# Substitutions in an antibody Fv against an AlpA family phage regulatory protein

The target is an AlpA family phage regulatory protein from Acinetobacter.

Target sequence: MSGPYLKTTEVGQRYGGVSGRTLHRWQQTRDFPKPAISYRGGASLWKIEDLEDWEQKQFTQLGTA

Starting Fv, numbered sequentially along each chain: VH: QVQLVQSGAEMKKPGASVKVSCKASGYTFTKHVIHWVRQAPGQGLEWMGWINPSNGLTNYAQKFQDWVTMTRDTSINTAYMELRLRSDDTAVYYCARESPENIADALGDWGQGTLVTVSS VL: DIQMTQSPSFLSASVGDRVTITCRASQGVRSELAWYQQKPGKAPKLLIYAASSLYRGVPSRFGGSGSGTEFTLTISSLQPEDFATYYCQQVDDEPFTFGPGTKVEIK

Modelled complex:
């Protein structure tokens, strides 16, 4: 089931105020999820579920060393 | 514990190349990006680029684009920085890992540094 | 490239003093700024990430603030072991440029 969506600025704010540049770089460097919806010239939208799944992987790796 | 252990000091002439190694331990090597940062004697820090060890993807500062090659060998958990040397490339070269303990691109783990001296 | 500046270049202070170091970026970097401490002959150590978040194991006397183009590192009660050079680094846009450093001497 799809959950609520966040646009790029809302996602950036979720992670401490990072730019869309940083979110794009994390797709290359940190396996950050791609937007669920992205149109040329339009807004990019992420599923909150995908962000939560990614966060769990990041923090689980830290916890399991 | 996370460790990044670099190869020993090098003395080279202009026009030669140097290949500095950075052996990682204490974490899953392929999961975290390695950056290279240098520091000329008495000077500040200069970012050179990063490599993603999982796929070998690199991104270099434009200044180094034609001079540096970053590689890795995942079988021995080692990153490499190779530089074609000019007379002003004397510096300590550091490898550093993006810290997974936070959601920022800050560099939490550093190698001990490798002095590369370029003699005229 | 985003140019980073720091002030002061040098400072001398006494044990127990409050010390403030300023870092400025030539364009906004949001909160994507880190602070490092470097002692002579040693690799830099991360102090602050995301402008204001204290890295694990760093003493609580260190604090960071700011966003956009102006940032500060504060040491609330300077200790003898805080003699070092301090660097800021923006991590918003590549190349991830460092400031030129602030050398702190203990009187």
């Amino acid at each position: 089931m799809s959950g609520p969506y966040l646009k790029t600025t809302e996602v950036g704010q979720r992670y401490g105020g990072v730019s869309g540049r940083t979110l794009h770089r994390w797709q290359q460097t940190r396996d950050f999820p791609k937007p669920a919806i992205s149109y040329r010239g339009g807004a990019s939208l992420w599923k909150i579920e995908d962000l939560e799944d990614w966060e769990q992987k990041q923090f689980t790796q830290l916890g399991t060393a | 514990q996370v460790q990044l252990v670099q190869s020993g000091a090098e003395m080279k002439k202009p026009g030669a190349s140097v290949k500095v190694s950075c052996k990682a331990s204490g974490y899953t090597f392929t999961k975290h990006v390695i950056h290279w940062v240098r520091q000329a004697p008495g000077q500040g820090l200069e970012w050179m680029g990063w490599i993603n060890p999982s796929n070998g993807l690199t991104n270099y500062a434009q200044k180094f684009q034609d001079w540096v090659t970053m590689t890795r060998d995942t079988s021995i958990n080692t990153a490499y920085m190779e530089l074609r040397l000019r007379s002003d490339d004397t510096a300590v070269y550091y490898c550093a890992r993006e810290s997974p303990e936070n959601i920022a691109d800050a560099l939490g783990d550093w190698g001990q540094g490798t002095l590369v001296t370029v003699s005229s | 490239d985003i140019q980073m500046t720091q002030s002061p270049s040098f400072l001398s202070a006494s044990v127990g003093d409050r010390v403030t170091i300023t870092c400025r970026a030539s364009q906004g970097v949001r909160s994507e700024l880190a602070w490092y401490q470097q002692k002579p002959g040693k690799a830099p150590k991360l102090l602050i990430y995301a402008a204001s978040s204290l890295y694990r194991g760093v003493p609580s006397r260190f604090g960071g603030s700011g966003s956009g183009t102006e940032f500060t590192l504060t040491i609330s009660s300077l200790q003898p072991e805080d003699f070092a050079t301090y660097y800021c680094q923006q991590v918003d846009d590549e190349p991830f440029t460092f400031g030129p450093g602030t050398k702190v001497e203990i009187k």

All structures and binding changes here are computational predictions, not experimental observations.

## Step 1: heavy-chain p.Pro100Glu, light-chain p.Arg30Ser

Heavy-chain p.Pro100Glu with light-chain p.Arg30Ser leaves predicted affinity about level, so the starting design remains the incumbent. Pro100 only grazes target Leu62, and Glu100 finds no lasting partner. Light-chain Arg30 rests against target Ser19, whereas serine hydrogen-bonds to the backbone of target Gly17, possibly an even trade.

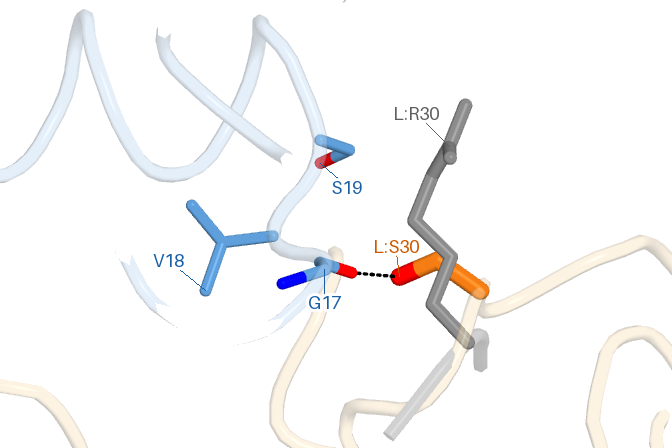
Light-chain p.Arg30Ser, with the old side chain gray, the new one orange, and target Gly17, Val18 and Ser19 blue. These views use one predicted model apiece and draw its polar contacts as dashes; only those that persist from model to model count as bonds in the text.

## Step 2: light-chain p.Arg30Leu

Light-chain p.Arg30Leu gives a predicted gain and is carried forward. Where arginine touched only target Ser19, leucine lies across Gly17, Val18 and Ser19. Light-chain Ser31 adds a backbone hydrogen bond with target Gly17, and heavy-chain Lys31 reaches target Gln61. Since the serine variant showed no benefit, nonpolar coverage of this loop probably matters more than removing the charge.

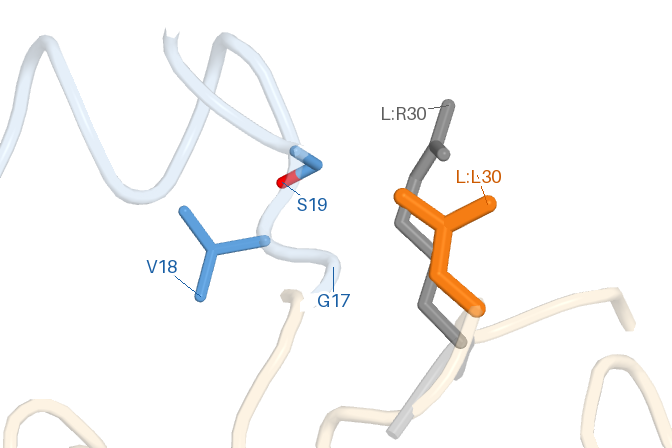
Light-chain p.Arg30Leu beside target Gly17, Val18 and Ser19.

## Step 3: heavy-chain p.Trp50Leu and p.Ile103Trp

Predicted affinity falls with heavy-chain p.Trp50Leu and p.Ile103Trp, and the incumbent stays. Leu50 gives up tryptophan's contact with target Thr29, and heavy-chain Leu57 leaves target Gln28. Trp103 keeps target Tyr15 but exchanges Trp26 for Trp54, Glu55 and Gln58. Either the thinner packing around position 50 or the added bulk at 103 could be responsible.

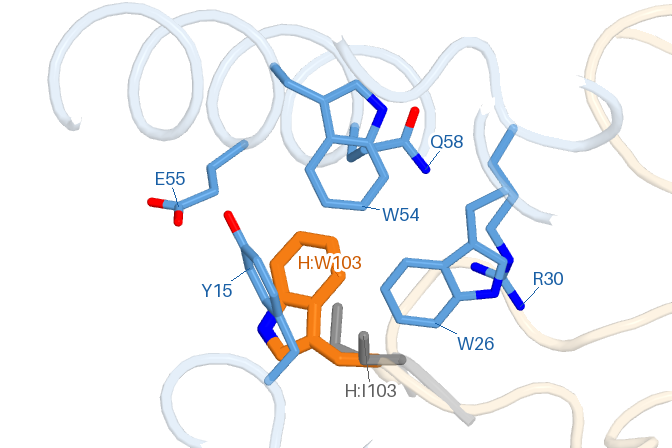
Heavy-chain p.Ile103Trp among target Tyr15, Trp26, Trp54, Glu55 and Gln58.

## Step 4: heavy-chain p.Asn52Tyr, light-chain p.Asp92Lys

Pairing heavy-chain p.Asn52Tyr with light-chain p.Asp92Lys is computed to be unfavorable, and neither is kept. Tyr52 leans on target Gln28 and Thr29 but lacks asparagine's hydrogen bond to the Gln28 backbone. Asp92 hydrogen-bonded to target Ser19 and salt-bridged target Arg21. Lysine loses both bonds and puts a positive charge near that arginine, a plausible penalty.

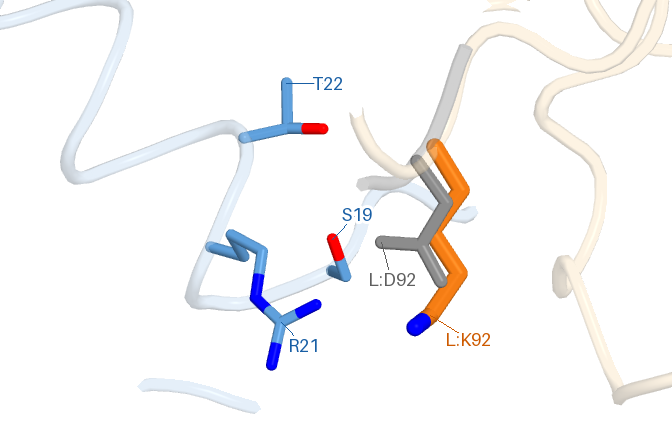
Light-chain p.Asp92Lys near target Ser19, Arg21 and Thr22.

## Step 5: heavy-chain p.Ser99Trp, light-chain p.Glu32His

A large predicted loss follows heavy-chain p.Ser99Trp and light-chain p.Glu32His, so both are dropped. Position 99 merely brushes target Arg30 either way. His32 retains the hydrogen bond to the target's Ser19 backbone but loses those to the Ser19 and Thr22 hydroxyls. Light-chain Leu30 and Ser31 also lose their hold on target Gly17, suggesting that glutamate helps seat its whole loop.

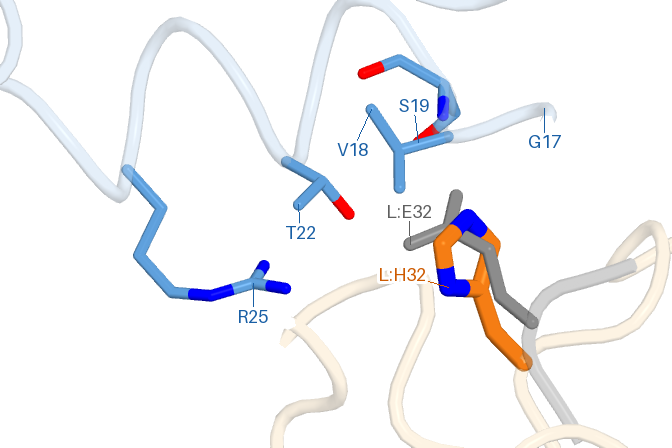
Light-chain p.Glu32His with target Gly17, Val18, Ser19 and Thr22.

## Step 6: heavy-chain p.Glu101Asn, light-chain p.Phe96Met

Predicted affinity rises with heavy-chain p.Glu101Asn and light-chain p.Phe96Met, and both join the incumbent. The contacts do not explain why. Position 101 still skims target Leu62, and methionine lies against target Arg25 as phenylalanine did. Heavy-chain Ile103 even loses its packing with target Tyr15 and Trp26, and light-chain Ser31 its bond to target Gly17.

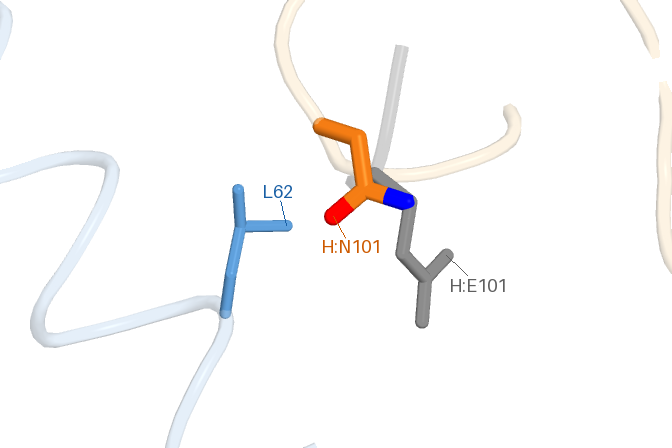
Heavy-chain p.Glu101Asn near target Leu62.

## Step 7: heavy-chain p.His32Gln, light-chain p.Glu32Met

Heavy-chain p.His32Gln plus light-chain p.Glu32Met produces a predicted loss and is discarded. Glutamine just reaches target Gln61, where histidine had no stable contact. Methionine preserves packing against target Val18 and Thr22 but makes none of glutamate's hydrogen bonds. Although light-chain Asp92 picks up a bond to target Thr22, filling glutamate's space appears insufficient.

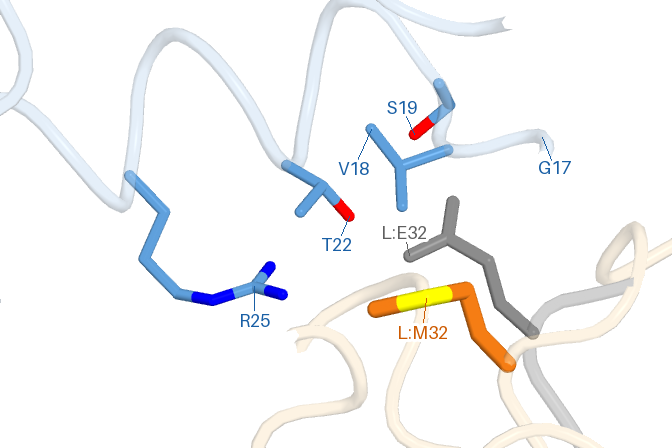
Light-chain p.Glu32Met beside target Val18, Ser19 and Thr22.

## Step 8: heavy-chain p.Ile103Val

Heavy-chain p.Ile103Val is computed to be neutral and is not adopted. The incumbent's isoleucine makes a backbone hydrogen bond to target Arg30, while valine instead nestles against target Tyr15 and Trp26. Either branched aliphatic residue seems to fit. Light-chain Asp93 loses a salt bridge that it has with target Arg21 in the incumbent.

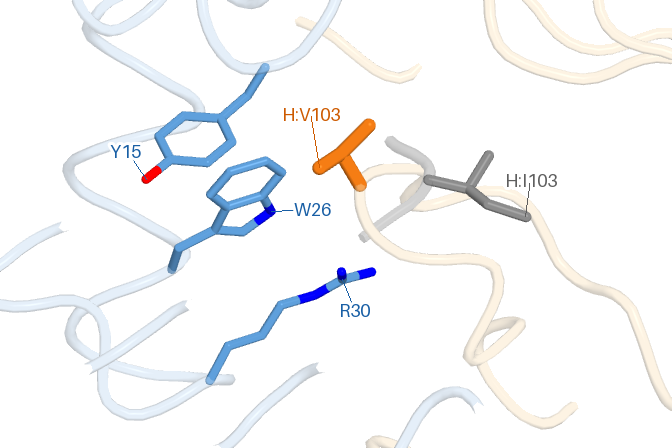
Heavy-chain p.Ile103Val with target Tyr15, Trp26 and Arg30.

## Step 9: heavy-chain p.Asn101Pro and p.Ala104Val

With heavy-chain p.Asn101Pro and p.Ala104Val, predicted affinity hardly moves, and the incumbent stands. Proline gives up a faint contact with target Leu62. Ala104 grazed target Trp26 and Arg30, whereas valine meets target Val18. That extra nonpolar contact brings no net benefit, and the light-chain Asp93 salt bridge again disappears.

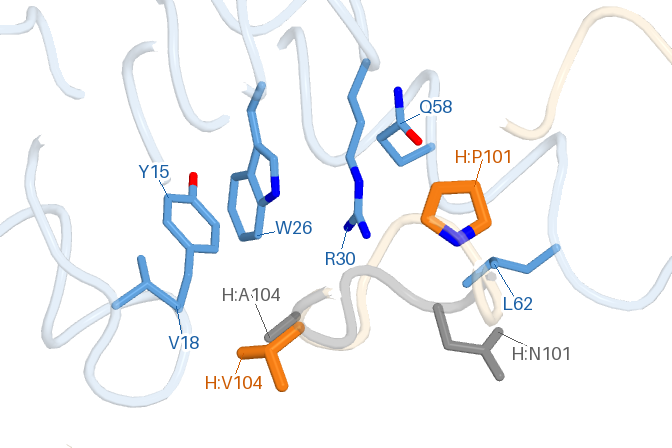
Heavy-chain p.Ala104Val and p.Asn101Pro with target Val18, Trp26, Arg30 and Leu62.

## Step 10: heavy-chain p.Ser99Ala

Heavy-chain p.Ser99Ala makes no appreciable predicted difference, so serine stays. Its glancing contact with target Arg30 goes, as does the light-chain Asp93 salt bridge. The serine hydroxyl apparently contributes little.

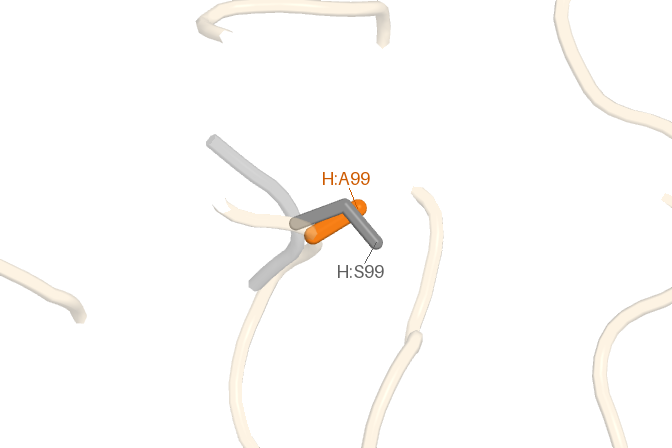
Heavy-chain p.Ser99Ala, with no target residue close enough to draw.

## Step 11: heavy-chain p.Ser99Lys, light-chain p.Asp93Leu

Predicted affinity holds steady under heavy-chain p.Ser99Lys and light-chain p.Asp93Leu, and neither is retained. Lys99 loses serine's light touch on target Arg30 and finds no replacement. Leu93 still lies against target Arg21 but cannot form the salt bridge, further evidence that this particular ion pair is dispensable.

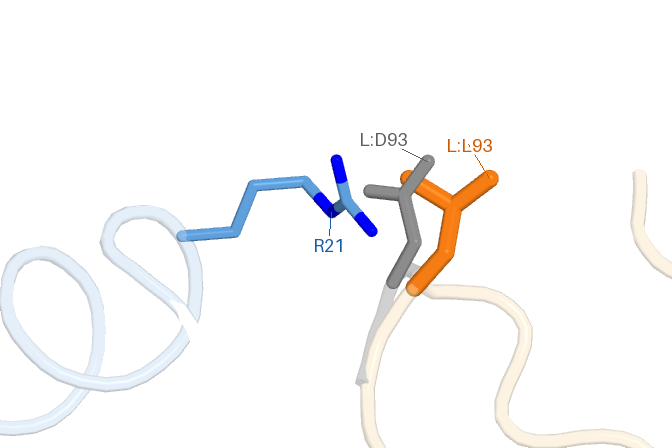
Light-chain p.Asp93Leu beside target Arg21.

## Step 12: heavy-chain p.Asn52Gly, light-chain p.Asp92Gly

Together, heavy-chain p.Asn52Gly and light-chain p.Asp92Gly are computed to be unfavorable, leaving the incumbent in place. Gly52 loses the bond to the target's Gln28 backbone, and Gly92 those to target Ser19, Arg21 and Arg25. No positive charge is introduced this time, so the missing polar bonds, perhaps with looser loops, seem enough to hurt.

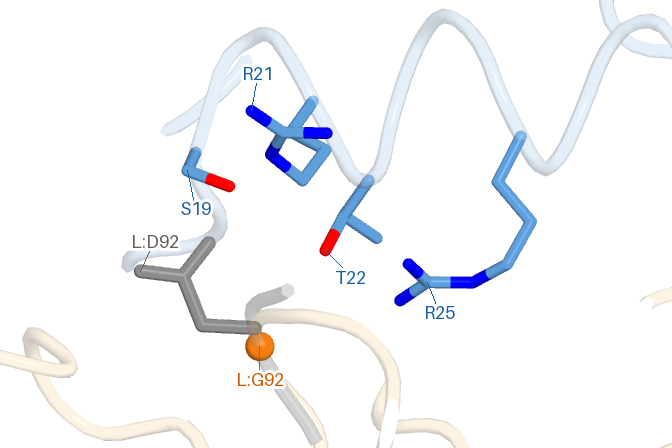
Light-chain p.Asp92Gly with target Ser19, Arg21, Thr22 and Arg25.

## Step 13: light-chain p.Glu32Trp and p.Asp93Trp

Light-chain p.Glu32Trp and p.Asp93Trp make predicted affinity fall sharply and are set aside. Trp32 lies along target Gly16, Gly17 and Val18, bonding to the Gly17 backbone instead of Ser19 and Thr22. Light-chain Leu30 loses target Gly17 and Val18, perhaps crowded out. Trp93 touches target Arg21 without a salt bridge, like the tolerated leucine, which makes position 32 the likelier cause.

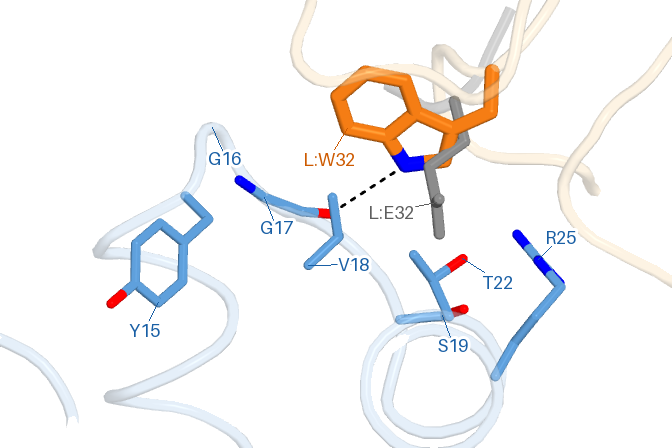
Light-chain p.Glu32Trp along target Gly16, Gly17, Val18, Ser19 and Thr22.

## Step 14: light-chain p.Val91Gln and p.Asp92Ile

The result of light-chain p.Val91Gln with p.Asp92Ile is a predicted loss, so the incumbent is unchanged. Position 91 keeps its backbone hydrogen bond to target Arg25. Isoleucine touches target Ser19 but forfeits aspartate's bonds to Ser19, Arg21 and Arg25, again suggesting that this basic patch prefers a carboxylate.

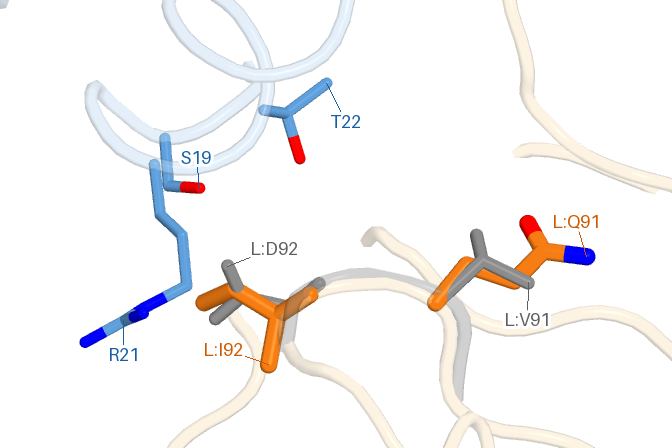
Light-chain p.Asp92Ile and p.Val91Gln near target Ser19, Arg21 and Thr22.

## Step 15: heavy-chain p.Val33Ala and p.Asn101Ile

Predicted affinity falls on combining heavy-chain p.Val33Ala and p.Asn101Ile, and neither is kept. Alanine still meets target Thr29, position 101 swaps a marginal contact with target Leu62 for one with Arg30, and the light-chain Asp93 salt bridge lapses. Alanine may pack less snugly, but the contacts give no clear explanation.

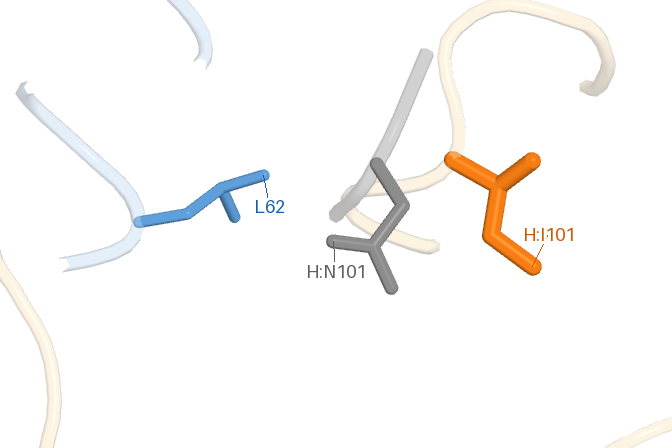
Heavy-chain p.Asn101Ile near target Leu62.

## Step 16: heavy-chain p.Trp50Gly, light-chain p.Asp92Tyr

Heavy-chain p.Trp50Gly with light-chain p.Asp92Tyr is computed to be strongly unfavorable and is rejected. The Fv cannot be placed reliably on the target, so its new contacts are unknown. Removing both the ring against target Thr29 and the carboxylate facing target Arg21 may undermine two separate anchors.

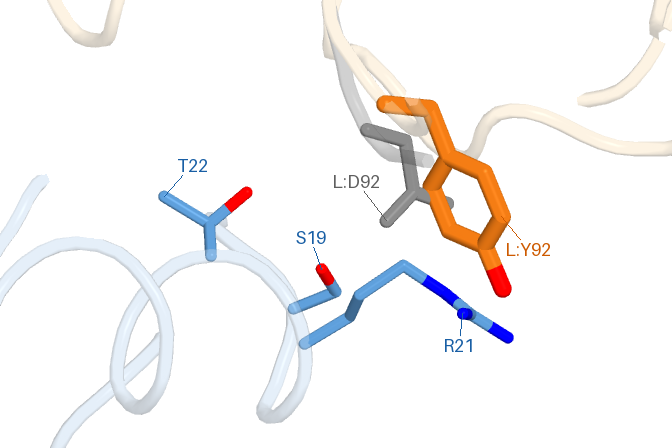
Light-chain p.Asp92Tyr with target Ser19, Arg21 and Thr22.

## Step 17: heavy-chain p.Ser54Lys and p.Glu98Arg

Heavy-chain p.Ser54Lys and p.Glu98Arg yield a predicted gain and enter the incumbent. Ser54 had no stable partner, while lysine salt-bridges target Asp31. Arg98 replaces a salt bridge to target Arg30 with packing against it, despite their like charges. Heavy-chain Ile103 gains target Tyr15, Trp26 and Trp54, and light-chain Asp93 loses its salt bridge. The new ion pair and packing may outweigh the repulsion, but neither substitution is tested alone.

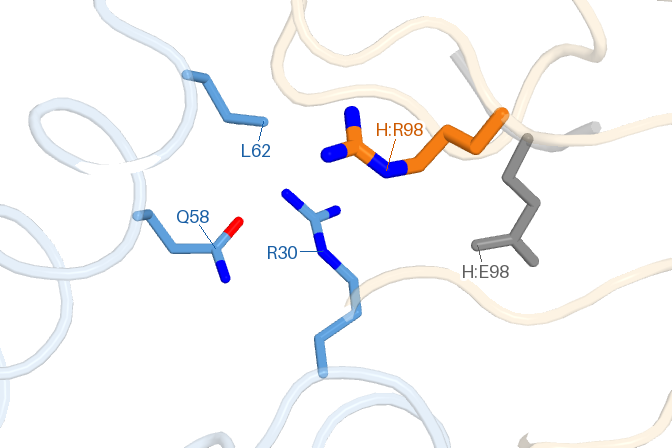
Heavy-chain p.Glu98Arg with target Arg30, Gln58 and Leu62.

## The resulting design

The best design is the incumbent after step 17, carrying heavy-chain p.Ser54Lys, p.Glu98Arg and p.Glu101Asn with light-chain p.Arg30Leu and p.Phe96Met. Its predicted gain over the start is large, and its interface is modelled with moderate confidence.

Final sequence: VH: QVQLVQSGAEMKKPGASVKVSCKASGYTFTKHVIHWVRQAPGQGLEWMGWINPKNGLTNYAQKFQDWVTMTRDTSINTAYMELRLRSDDTAVYYCARRSPNNIADALGDWGQGTLVTVSS VL: DIQMTQSPSFLSASVGDRVTITCRASQGVLSELAWYQQKPGKAPKLLIYAASSLYRGVPSRFGGSGSGTEFTLTISSLQPEDFATYYCQQVDDEPMTFGPGTKVEIK

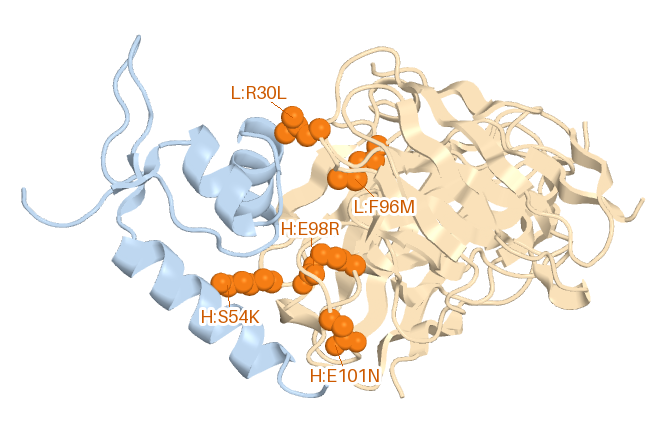
The final complex, with the target pale blue, the binder pale orange and the changed side chains as orange spheres.

## What this target wants from a binder

On the light chain, the predictions favor leucine at 30 over target Gly17 to Ser19, Glu32 bonding to target Ser19 and Thr22, and Asp92 facing target Ser19 and Arg21. On the heavy chain, they favor keeping Val33, Trp50 and Asn52 around target Gln28 and Thr29, and a branched aliphatic residue at 103 beside the target's aromatics. Heavy-chain Asp105 salt-bridges target Arg25 and Arg30 and looks central, though it is never varied.

Heavy-chain Lys54 and Arg98 are supported only as a pair, as are heavy-chain Asn101 and light-chain Met96. Heavy-chain 99 accepts alanine or lysine, and light-chain 93 accepts leucine.

The predictions argue against replacing light-chain Glu32 or Asp92 and against shrinking heavy-chain Trp50. Every such variant shows a predicted loss, although each also carries a second substitution.